# Mutational steps in a computed minibinder interface on a bacterial YopX domain-containing protein

## Starting design

The target was a bacterial YopX protein domain-containing protein, and the binder was an 85-residue minibinder. No binding was measured: every structure, contact and outcome below was computed by a structure prediction model.

Target sequence: MRLNEFRVYCEFEINGRLEKCMESPASWFLLTQAGTLLSYGPLEMPQPLGKKYKKAIPLFYTGLKDKNRKKIFEGDIIEIDDDWESGEGERGVVRWDEKNAMFRLFCYTKYGGEGWFMPENKTWMKLKIIGNIYENPDFIKN

Starting binder sequence: MTVPNPEDVEVLSAYITEAGILVATVEDEDGEEYEISPINPDGLPVPDKKVTLEEFEAVLDSLSDDEKVNLQKLMTLAVNKLESQ

Predicted structure:
Amino acid sequence: MRLNEFRVYCEFEINGRLEKCMESPASWFLLTQAGTLLSYGPLEMPQPLGKKYKKAIPLFYTGLKDKNRKKIFEGDIIEIDDDWESGEGERGVVRWDEKNAMFRLFCYTKYGGEGWFMPENKTWMKLKIIGNIYENPDFIKN
Amino acid sequence: MTVPNPEDVEVLSAYITEAGILVATVEDEDGEEYEISPINPDGLPVPDKKVTLEEFEAVLDSLSDDEKVNLQKLMTLAVNKLESQ
């Protein structure tokens, strides 16, 4: 069975401070076949995430790369180079579409419209990753 | 010295050392068996001693991104193997 590559966005508390990171590759995490996210290191058995983790989100590799040959992961923000009359390209978020069991772009328009867009595989290679929703939440808002 | 691609090896068994190190026993395409762990990801013998965080970080820093992915996948297979044993 082929294991899917993933990275982990995490937020954890150290000494009363919230630390944020994107672990890519996710070297400190294992994802079991049951879908359980475990933390580990050479000093500790693999174990469920402790209370210091306020957020830990596995973000799966889509199997596709953008125009700069960067791997496209779940949660990535993709700039669509088409000018939809605004002078700036629209932006979409890579999300798993449960209804269709596939990764798609969920796009937002300037005027409050939103919806799914499914580029063909060859079109993904023409798109550009500009960030992700965890590190760059403002990129989806005007 | 490279971390093998999980597609090129089979995880035969796994265990955790007294020091808490997850170890996978793998078999390569030639039938050779060896051990892989986070501290010795290229198949060198696993040390029978406690490993510091700094030592583990040094191992990770020595790996390419592709090798880190391979290691993570191998250790994931190891923990699944350990749970099924």

In the starting model, the binder used two helices, with help from a strand pair and a loop. In helix 1, Leu53, Phe56, Glu57 and Leu60 gathered around the target's Trp28, with Phe56 also touching the target's Pro42. Helix 2 covered more ground. Its Asp65, Lys68 and Val69 lay near the target's Pro25, Gln72 hydrogen-bonded through its side chain to the backbone of the target's Phe29, and Asn80 did the same with the target's Gln33. Lys73, Thr76 and Leu77 met the target's Leu3, while Val79 touched the target's Leu30 and Pro46. Outside the helices, binder residues Ile16 and Leu22 rested on the target's Pro46, and Pro38 on the target's Tyr40.

Each step below was compared with the parent, meaning the best design up to that point.

## 1. p.Leu60Met and p.Asp65Tyr

The mutations p.Leu60Met in helix 1 and p.Asp65Tyr at the start of helix 2 were made together. Predicted binding was plainly improved, and the double mutant became the parent. Met60 kept Leu60's contact with the target's Trp28 but not the one with Ser27. Asp65 had touched only the target's Pro25; Tyr65 kept that contact and added a hydrogen bond to the target's Glu5. The longer side chain at 65 may have helped by reaching further, but the pairing leaves the credit unassigned. Some contacts from binder residues Val51, Leu53 and Phe56 were lost.

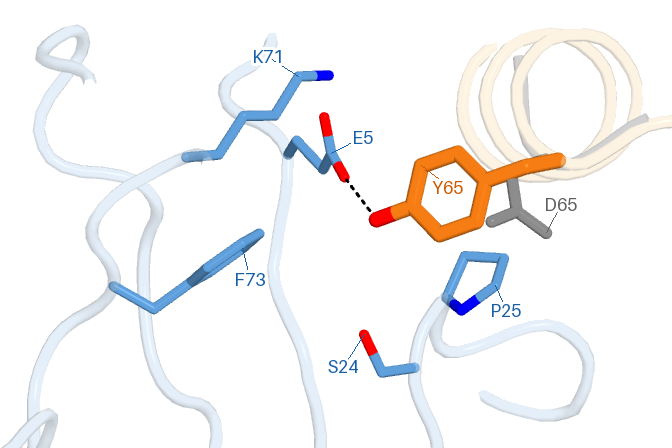
Close-up of p.Asp65Tyr, with the old side chain gray, the new one orange, and target residues Glu5, Ser24, Pro25, Lys71 and Phe73 blue. These views use one predicted model apiece and draw its polar contacts as dashes; a bond that most other predictions lack is treated as absent in the text.

## 2. p.Gln72His and p.Glu83Leu

In helix 2, p.Gln72His was combined with p.Glu83Leu. The pair is predicted to be harmless, with binding essentially unchanged, and the parent was kept. Gln72 had touched the target's Phe6 and hydrogen-bonded to the backbone of Phe29. His72 preserved both and added contacts with the target's Ala26 and Ser27, including a hydrogen bond to the backbone of Ala26. Leu83 stayed against the target's Thr32, as Glu83 had. Histidine is also polar, which probably explains why the hydrogen bonding survived; the extra contacts brought no predicted gain.

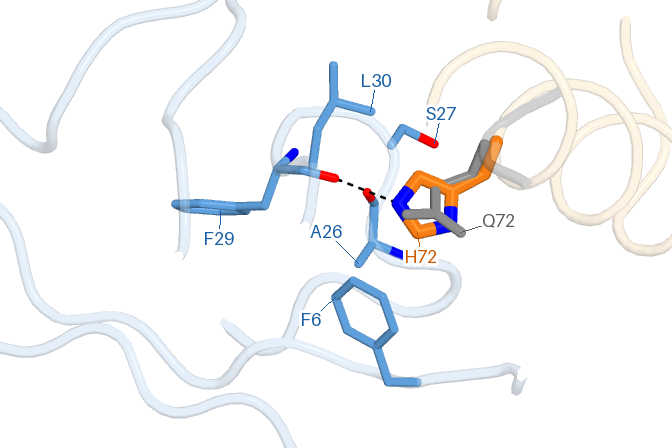
Close-up of p.Gln72His with target residues Phe6, Ala26, Ser27, Phe29 and Leu30.

## 3. p.Leu22Lys and p.Lys73Met

This step joined p.Leu22Lys, in strand 2, to p.Lys73Met, in helix 2. The double mutant is much less likely to bind, by the model, and the parent stayed in place. Leu22 had rested on the target's Pro46, and Lys73 had contacted the target's Leu3 and Glu5. The model could not place the mutant with confidence, so its new contacts cannot be read. Met73 lacks the positive charge that suited the acidic Glu5, which may have contributed, but the two mutations were not separated.

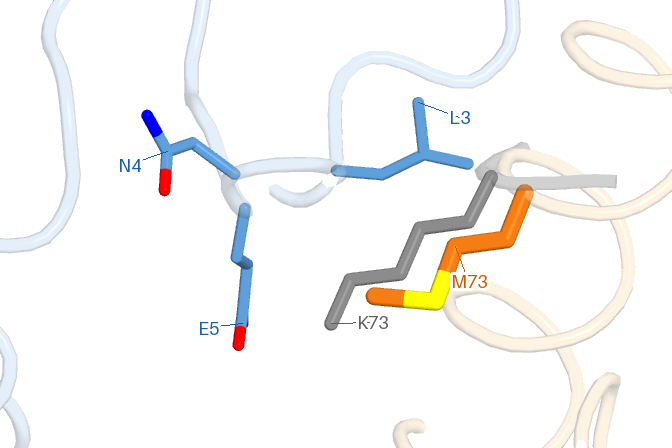
Close-up of p.Lys73Met with target residues Leu3, Asn4 and Glu5.

## 4. p.Thr76Phe

A single mutation, p.Thr76Phe, was made in helix 2. It is predicted to be strongly harmful, and the parent was retained. Thr76 had sat against the target's Leu3 and Leu31. Phenylalanine is nonpolar, like those leucines, but far bulkier than threonine, so a likely explanation is that the space here is too small for it. No reliable placement of the mutant was obtained to test that reading. As the only change, it carries the whole predicted loss.

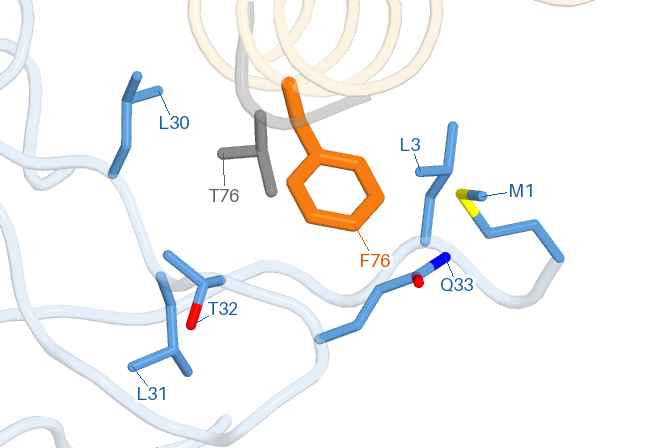
Close-up of p.Thr76Phe with target residues Met1, Leu3, Leu30, Leu31, Thr32 and Gln33.

## 5. p.Thr52Val and p.Tyr65Ile

Here p.Thr52Val, in the loop before helix 1, accompanied p.Tyr65Ile in helix 2. The variant is expected to be a far weaker binder, and the parent was unchanged. Thr52 had made only marginal contact with the target's Leu43. Tyr65 had hydrogen-bonded to the target's Glu5 and covered Pro25. Isoleucine cannot form a side-chain hydrogen bond, a possible part of the loss, but the binding arrangement became uncertain and the share of each mutation is unknown.

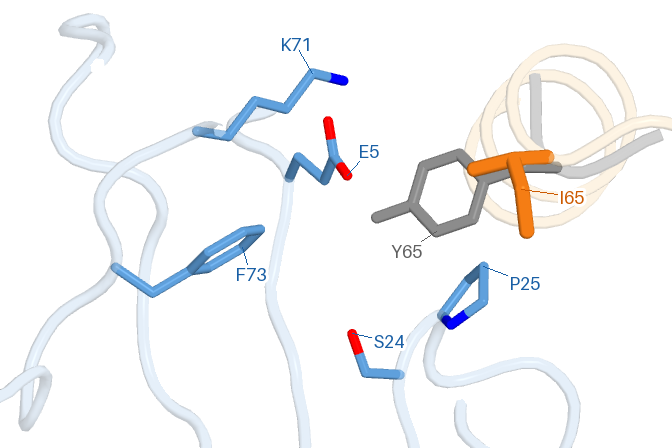
Close-up of p.Tyr65Ile with target residues Glu5, Ser24, Pro25, Lys71 and Phe73.

## 6. p.Phe56Met and p.Leu77Trp

The next pair was p.Phe56Met in helix 1 and p.Leu77Trp in helix 2. Together they are predicted to be helpful, by a plain margin, and the double mutant became the parent. Phe56 had been touching only the target's Pro42; Met56 touched Pro42, Trp28 and Tyr40. Trp77 kept Leu77's contacts with the target's Met1 and Leu3. Elsewhere, binder residues Glu57, Met60 and Lys68 gained contacts at the target's Trp28 and Ser27, while Thr76 lost its own. Methionine's flexibility may suit this mixed surface, though the gain belongs to the pair.

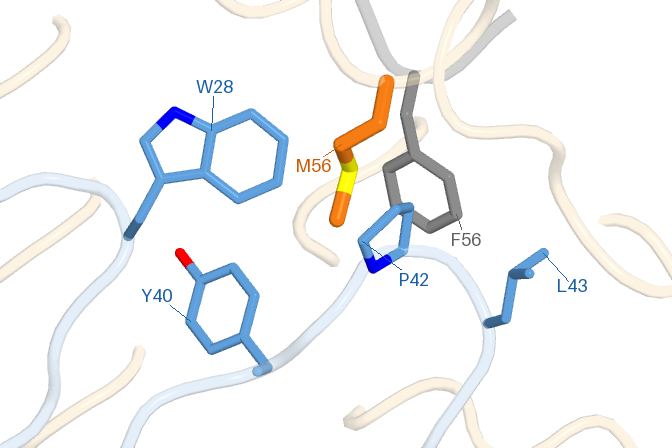
Close-up of p.Phe56Met with target residues Trp28, Tyr40, Pro42 and Leu43.

## 7. p.Leu53Phe and p.Tyr65Leu

Helix 1 received p.Leu53Phe and helix 2 received p.Tyr65Leu. Predicted binding was greatly reduced, so the parent remained. Phe53 still touched the target's Pro42, just as Leu53 had. Leu65 kept Pro25 but lost both the hydrogen bond and the contact with the target's Glu5. Binder residues Met56, Glu57 and Lys68 also each lost a contact. The missing polar interaction at 65 is one plausible factor, but these modest changes do not fully explain so large a drop.

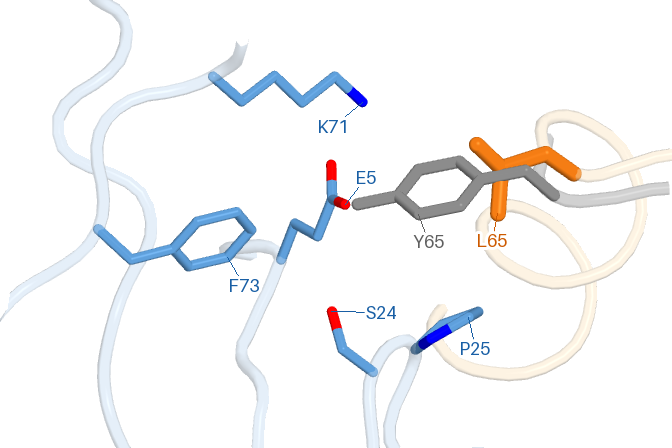
Close-up of p.Tyr65Leu with target residues Glu5, Ser24, Pro25, Lys71 and Phe73.

## 8. p.Val51Ile and p.Val79Gln

The loop mutation p.Val51Ile was paired with p.Val79Gln in helix 2. This variant is predicted to bind far more weakly, and the parent was kept. Val51 had little contact with the target beyond a light touch on Leu43, whereas Val79 lay against the target's Leu30. Glutamine would put a polar group beside that leucine, a probable mismatch. The mutant's placement was not trustworthy, however, and the effect of Ile51 was not isolated.

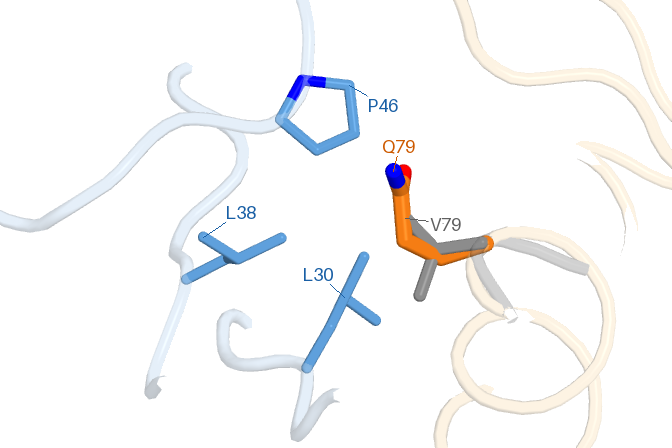
Close-up of p.Val79Gln, laid onto the earlier design's pose, with target residues Leu30, Leu38 and Pro46.

## 9. p.Pro38Leu and p.Tyr65Trp

In this step p.Pro38Leu, in a loop, was made with p.Tyr65Trp, in helix 2. The model scored the pair as much less likely to bind, and the parent stood. Pro38 had rested on the target's Tyr40, while Tyr65 had bonded to the target's Glu5 and covered Pro25. Tryptophan is aromatic like tyrosine but larger, so crowding at 65 is possible. With both contact points altered and no dependable model of the result, the cause remains open.

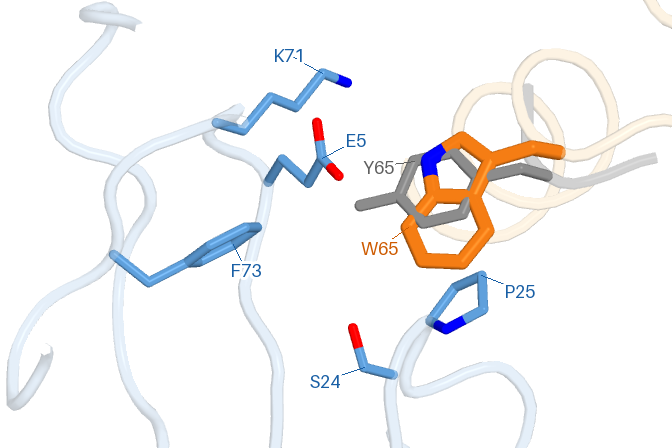
Close-up of p.Tyr65Trp with target residues Glu5, Ser24, Pro25, Lys71 and Phe73.

## 10. p.Leu71Trp and p.Gln72Asp

Two neighbors in helix 2 were changed, by p.Leu71Trp and p.Gln72Asp. The double mutant is predicted to be severely harmful, and the parent was not replaced. Leu71 had sat at the edge of the interface, close to the target's Tyr40. Gln72 was more engaged: its side chain hydrogen-bonded to the backbones of the target's Phe6 and Ala26 and touched both residues. Aspartate is shorter and negatively charged, and may not restore those interactions. The bulky Trp71 could equally be to blame.

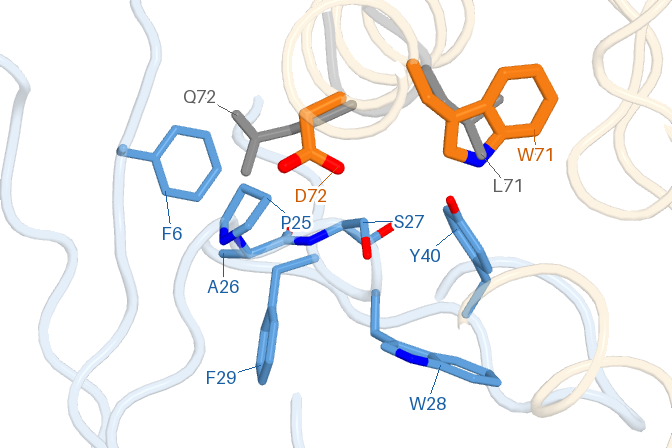
Close-up of p.Gln72Asp and p.Leu71Trp, laid onto the earlier design's pose, with target residues Phe6, Pro25, Ala26, Ser27, Trp28, Phe29 and Tyr40.

## 11. p.Val51Met and p.Gln72Ile

The mutations were p.Val51Met in the loop and p.Gln72Ile in helix 2. Much weaker binding is predicted for this pair, and the parent carried on. Val51 was again only a minor neighbor of the target's Leu43. At 72, isoleucine has no polar group with which to replace glutamine's hydrogen bonds to the backbones of the target's Phe6 and Ala26, which probably counted against it. The interface was not confidently modelled, and Met51 may have added to the loss.

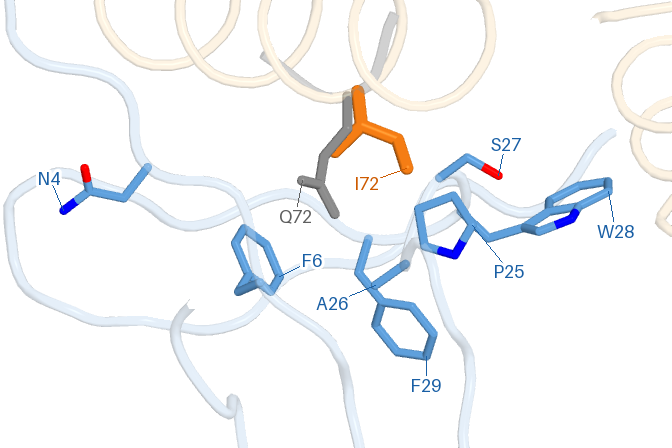
Close-up of p.Gln72Ile, laid onto the earlier design's pose, with target residues Asn4, Phe6, Pro25, Ala26, Ser27, Trp28 and Phe29.

## 12. p.Lys50Ile and p.Gln72Ile

The same helix 2 mutation, p.Gln72Ile, was made with a different partner, p.Lys50Ile in the loop. Predicted binding was again greatly reduced, and the parent was retained. Lys50 had contacted the target's Leu43, and Gln72 had held its two backbone hydrogen bonds. Two different pairs containing Ile72 had now failed in the model, consistent with a need for polarity at this position. Neither pair isolates it, and the model gave no firm arrangement for this mutant.

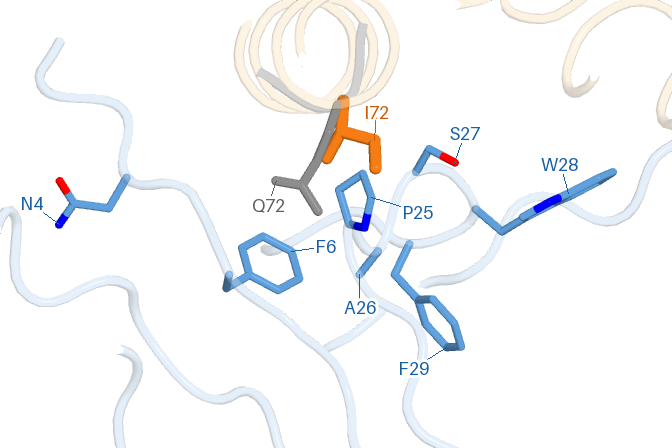
Close-up of p.Gln72Ile, laid onto the earlier design's pose, with target residues Asn4, Phe6, Pro25, Ala26, Ser27, Trp28 and Phe29.

## 13. p.Asn80Glu

Only p.Asn80Glu, late in helix 2, was introduced. It is predicted to bind more weakly, by a plain margin, and the parent was kept. Asn80 had touched the target's Met1, Thr32 and Gln33, and its side chain had hydrogen-bonded to the backbones of Leu31 and Gln33. Glu80 kept all of this except the bond to Leu31. That lost bond is a likely contributor. Single contacts from binder residues Met56, Glu57 and Lys68 also disappeared.

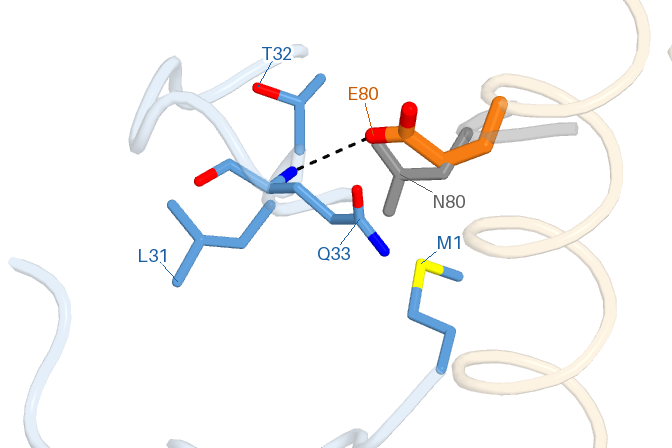
Close-up of p.Asn80Glu with target residues Met1, Leu31, Thr32 and Gln33.

## 14. p.Pro38Asp

The loop mutation p.Pro38Asp was tested alone. It is expected to make a much weaker binder, and the parent was unaffected. Pro38 had offered a nonpolar surface to the target's Tyr40. Aspartate puts a negative charge there instead, probably a poor exchange against an aromatic ring. The mutant's contacts could not be established, but with no second mutation present, the predicted loss belongs to this position.

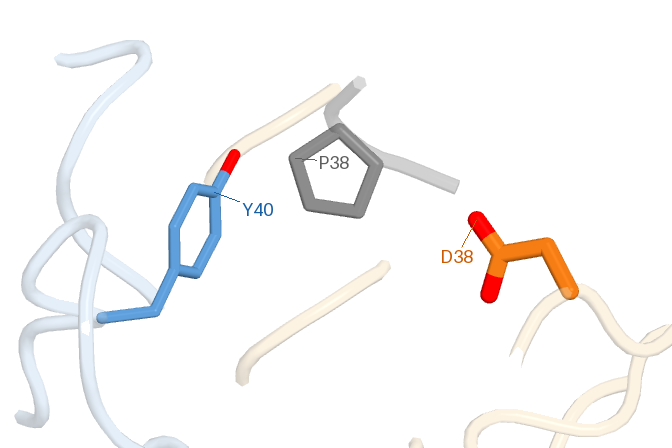
Close-up of p.Pro38Asp, laid onto the earlier design's pose, with target residue Tyr40.

## 15. p.Gln72Val and p.Lys73Tyr

Adjacent helix 2 residues were altered by p.Gln72Val and p.Lys73Tyr. By the model, this pair is far less likely to bind, and the parent held. Gln72 had bonded to the backbones of the target's Phe6 and Ala26; Lys73 had touched the target's Leu3 and Glu5. Valine cannot hydrogen-bond through its side chain, and that may explain part of the effect. Tyrosine also removed a positive charge near Glu5, so the blame cannot be divided, and no secure pose was available to help.

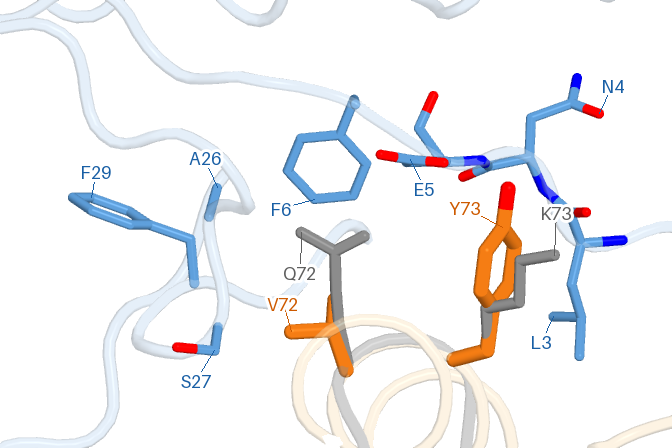
Close-up of p.Gln72Val and p.Lys73Tyr, laid onto the earlier design's pose, with target residues Leu3, Asn4, Glu5, Phe6, Ala26, Ser27 and Phe29.

## 16. p.Tyr65Asp and p.Val69Leu

This step returned residue 65 to its original aspartate, p.Tyr65Asp, and added p.Val69Leu one helical turn later. The combination is predicted to be very harmful, and the parent was kept. Tyr65 had contacted the target's Glu5 and Pro25, and Val69 had touched the same two residues. The starting design tolerated Asp65, so the larger Leu69 may matter here, perhaps through crowding. That is only an inference, since the mutant was not placed confidently and Leu69 was never tested alone.

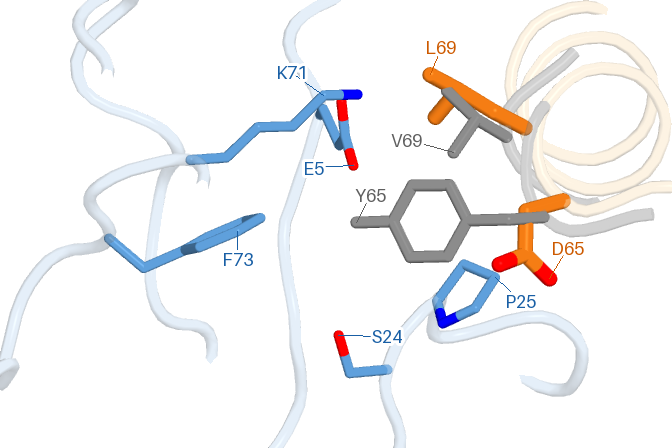
Close-up of p.Tyr65Asp and p.Val69Leu with target residues Glu5, Ser24, Pro25, Lys71 and Phe73.

## 17. p.Leu53Lys

The single mutation p.Leu53Lys was made in helix 1. Predicted binding was greatly improved, and the mutant became the parent. Leu53 had touched the target's Pro42; Lys53 touched both Pro42 and Leu43. Lysine's long side chain may explain the wider contact. Nearby, binder residues Ile21 and Met56 also gained Leu43, and Pro38 gained Trp28, while Met56 gave up Trp28 and Tyr40 and Glu57 gave up Trp28. This exchange of contacts does not by itself account for the size of the gain.

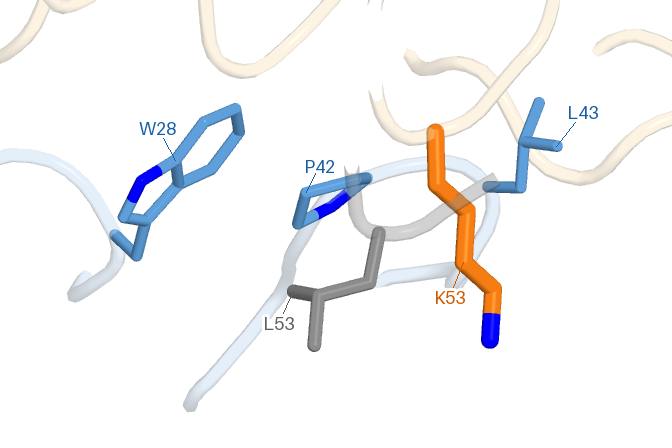
Close-up of p.Leu53Lys with target residues Trp28, Pro42 and Leu43.

## 18. p.Tyr65Glu

Position 65 was changed alone, by p.Tyr65Glu. The mutation is predicted to be neutral, and the parent was kept. Tyr65 had hydrogen-bonded to the target's Glu5 and touched Glu5, Pro25 and Lys71. Glu65 retained only Pro25 and brought a like charge close to Glu5. Repulsion would be expected to hurt, yet no predicted loss followed, and the contacts do not show why. Tyr65's hydrogen bond therefore appears not to be essential in this parent.

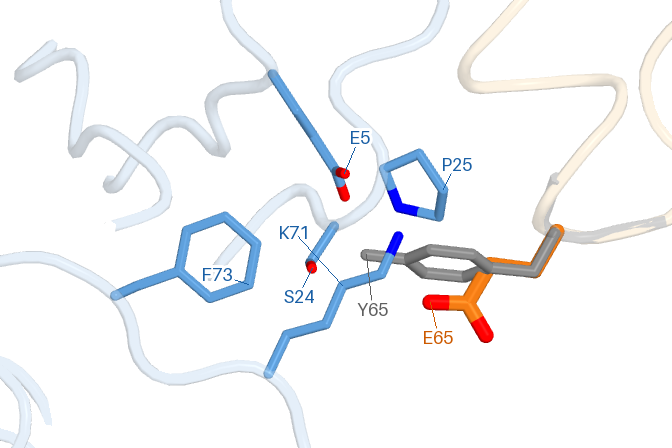
Close-up of p.Tyr65Glu with target residues Glu5, Ser24, Pro25, Lys71 and Phe73.

## 19. p.Lys68Leu and p.Asn80Leu

Two polar helix 2 residues became leucine, through p.Lys68Leu and p.Asn80Leu. Much weaker binding is predicted, and the parent was retained. Lys68 had touched the target's Pro25. Asn80 had contacted the target's Met1, Thr32 and Gln33 and hydrogen-bonded to the backbones of Leu31 and Gln33. Leucine cannot replace those bonds, a likely part of the loss. The contribution of Leu68 is unknown, and the model offered no dependable interface for the mutant.

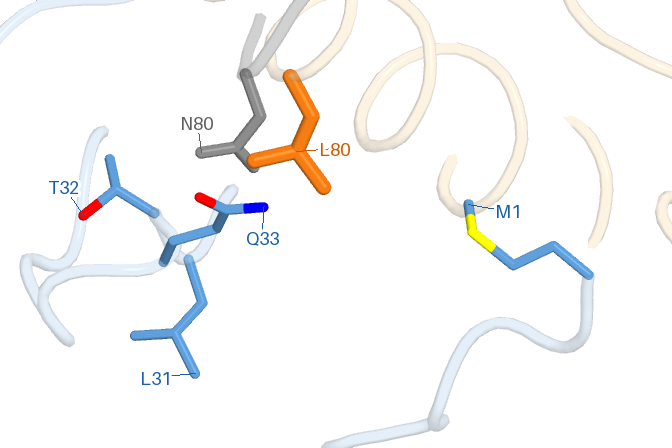
Close-up of p.Asn80Leu with target residues Met1, Leu31, Thr32 and Gln33.

## Final design

The best design was the parent set by p.Leu53Lys. It carries five mutations relative to the start: p.Leu53Lys, p.Phe56Met, p.Leu60Met, p.Asp65Tyr and p.Leu77Trp. It is predicted to bind much more tightly than the starting design, with a confidently modelled interface.

Final binder sequence: MTVPNPEDVEVLSAYITEAGILVATVEDEDGEEYEISPINPDGLPVPDKKVTKEEMEAVMDSLSYDEKVNLQKLMTWAVNKLESQ

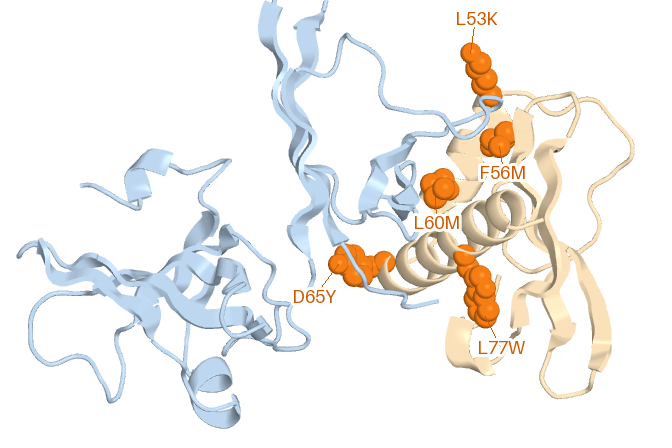
The whole final complex, with the target pale blue, the binder pale orange, and the side chains that differ from the start shown as orange spheres.

## What this target wants from a binder

The predictions favor a binder whose helix 2 lies along the target's Leu3 to Phe6, Pro25 and Leu30 to Gln33, while helix 1 and the nearby loop cover Trp28 and Tyr40 to Leu43.

In helix 1, the clearest lesson is at position 53, where lysine alone gave a large predicted gain beside the target's Pro42 and Leu43. Phenylalanine there did badly, but only alongside a change at 65. Methionines at 56 and 60 belong to improved pairs, so they are supported but not proven individually. In the loop, proline at 38 suits the target's Tyr40; aspartate alone was strongly unfavorable, and leucine failed in a pair.

In helix 2, position 80 favors asparagine, whose side chain bonds to the target's backbone at Leu31 and Gln33. Glutamate alone was worse, and leucine failed in a pair. Position 72 appears to need a side chain that can hydrogen-bond to the target's backbone: glutamine and histidine were equivalent in the model, while every pair with aspartate, isoleucine or valine failed. Position 76 should stay small, since phenylalanine alone was highly unfavorable. Position 65 accepts tyrosine or glutamate equally; isoleucine, leucine and tryptophan appeared only in failed pairs. Tryptophan at 77 was part of an improved pair.

Other cautions are weaker. Lysine at 73, near the target's Glu5, was lost only in failed pairs, as were valine at 69, valine at 79 beside the target's Leu30, and leucine at 22 beside Pro46. Keeping them is the safer choice by these predictions, though none was tested alone. Overall, the predictions disfavor trading polar helix 2 residues that bond to the target's backbone for greasy ones, or adding bulk where a small side chain already fits.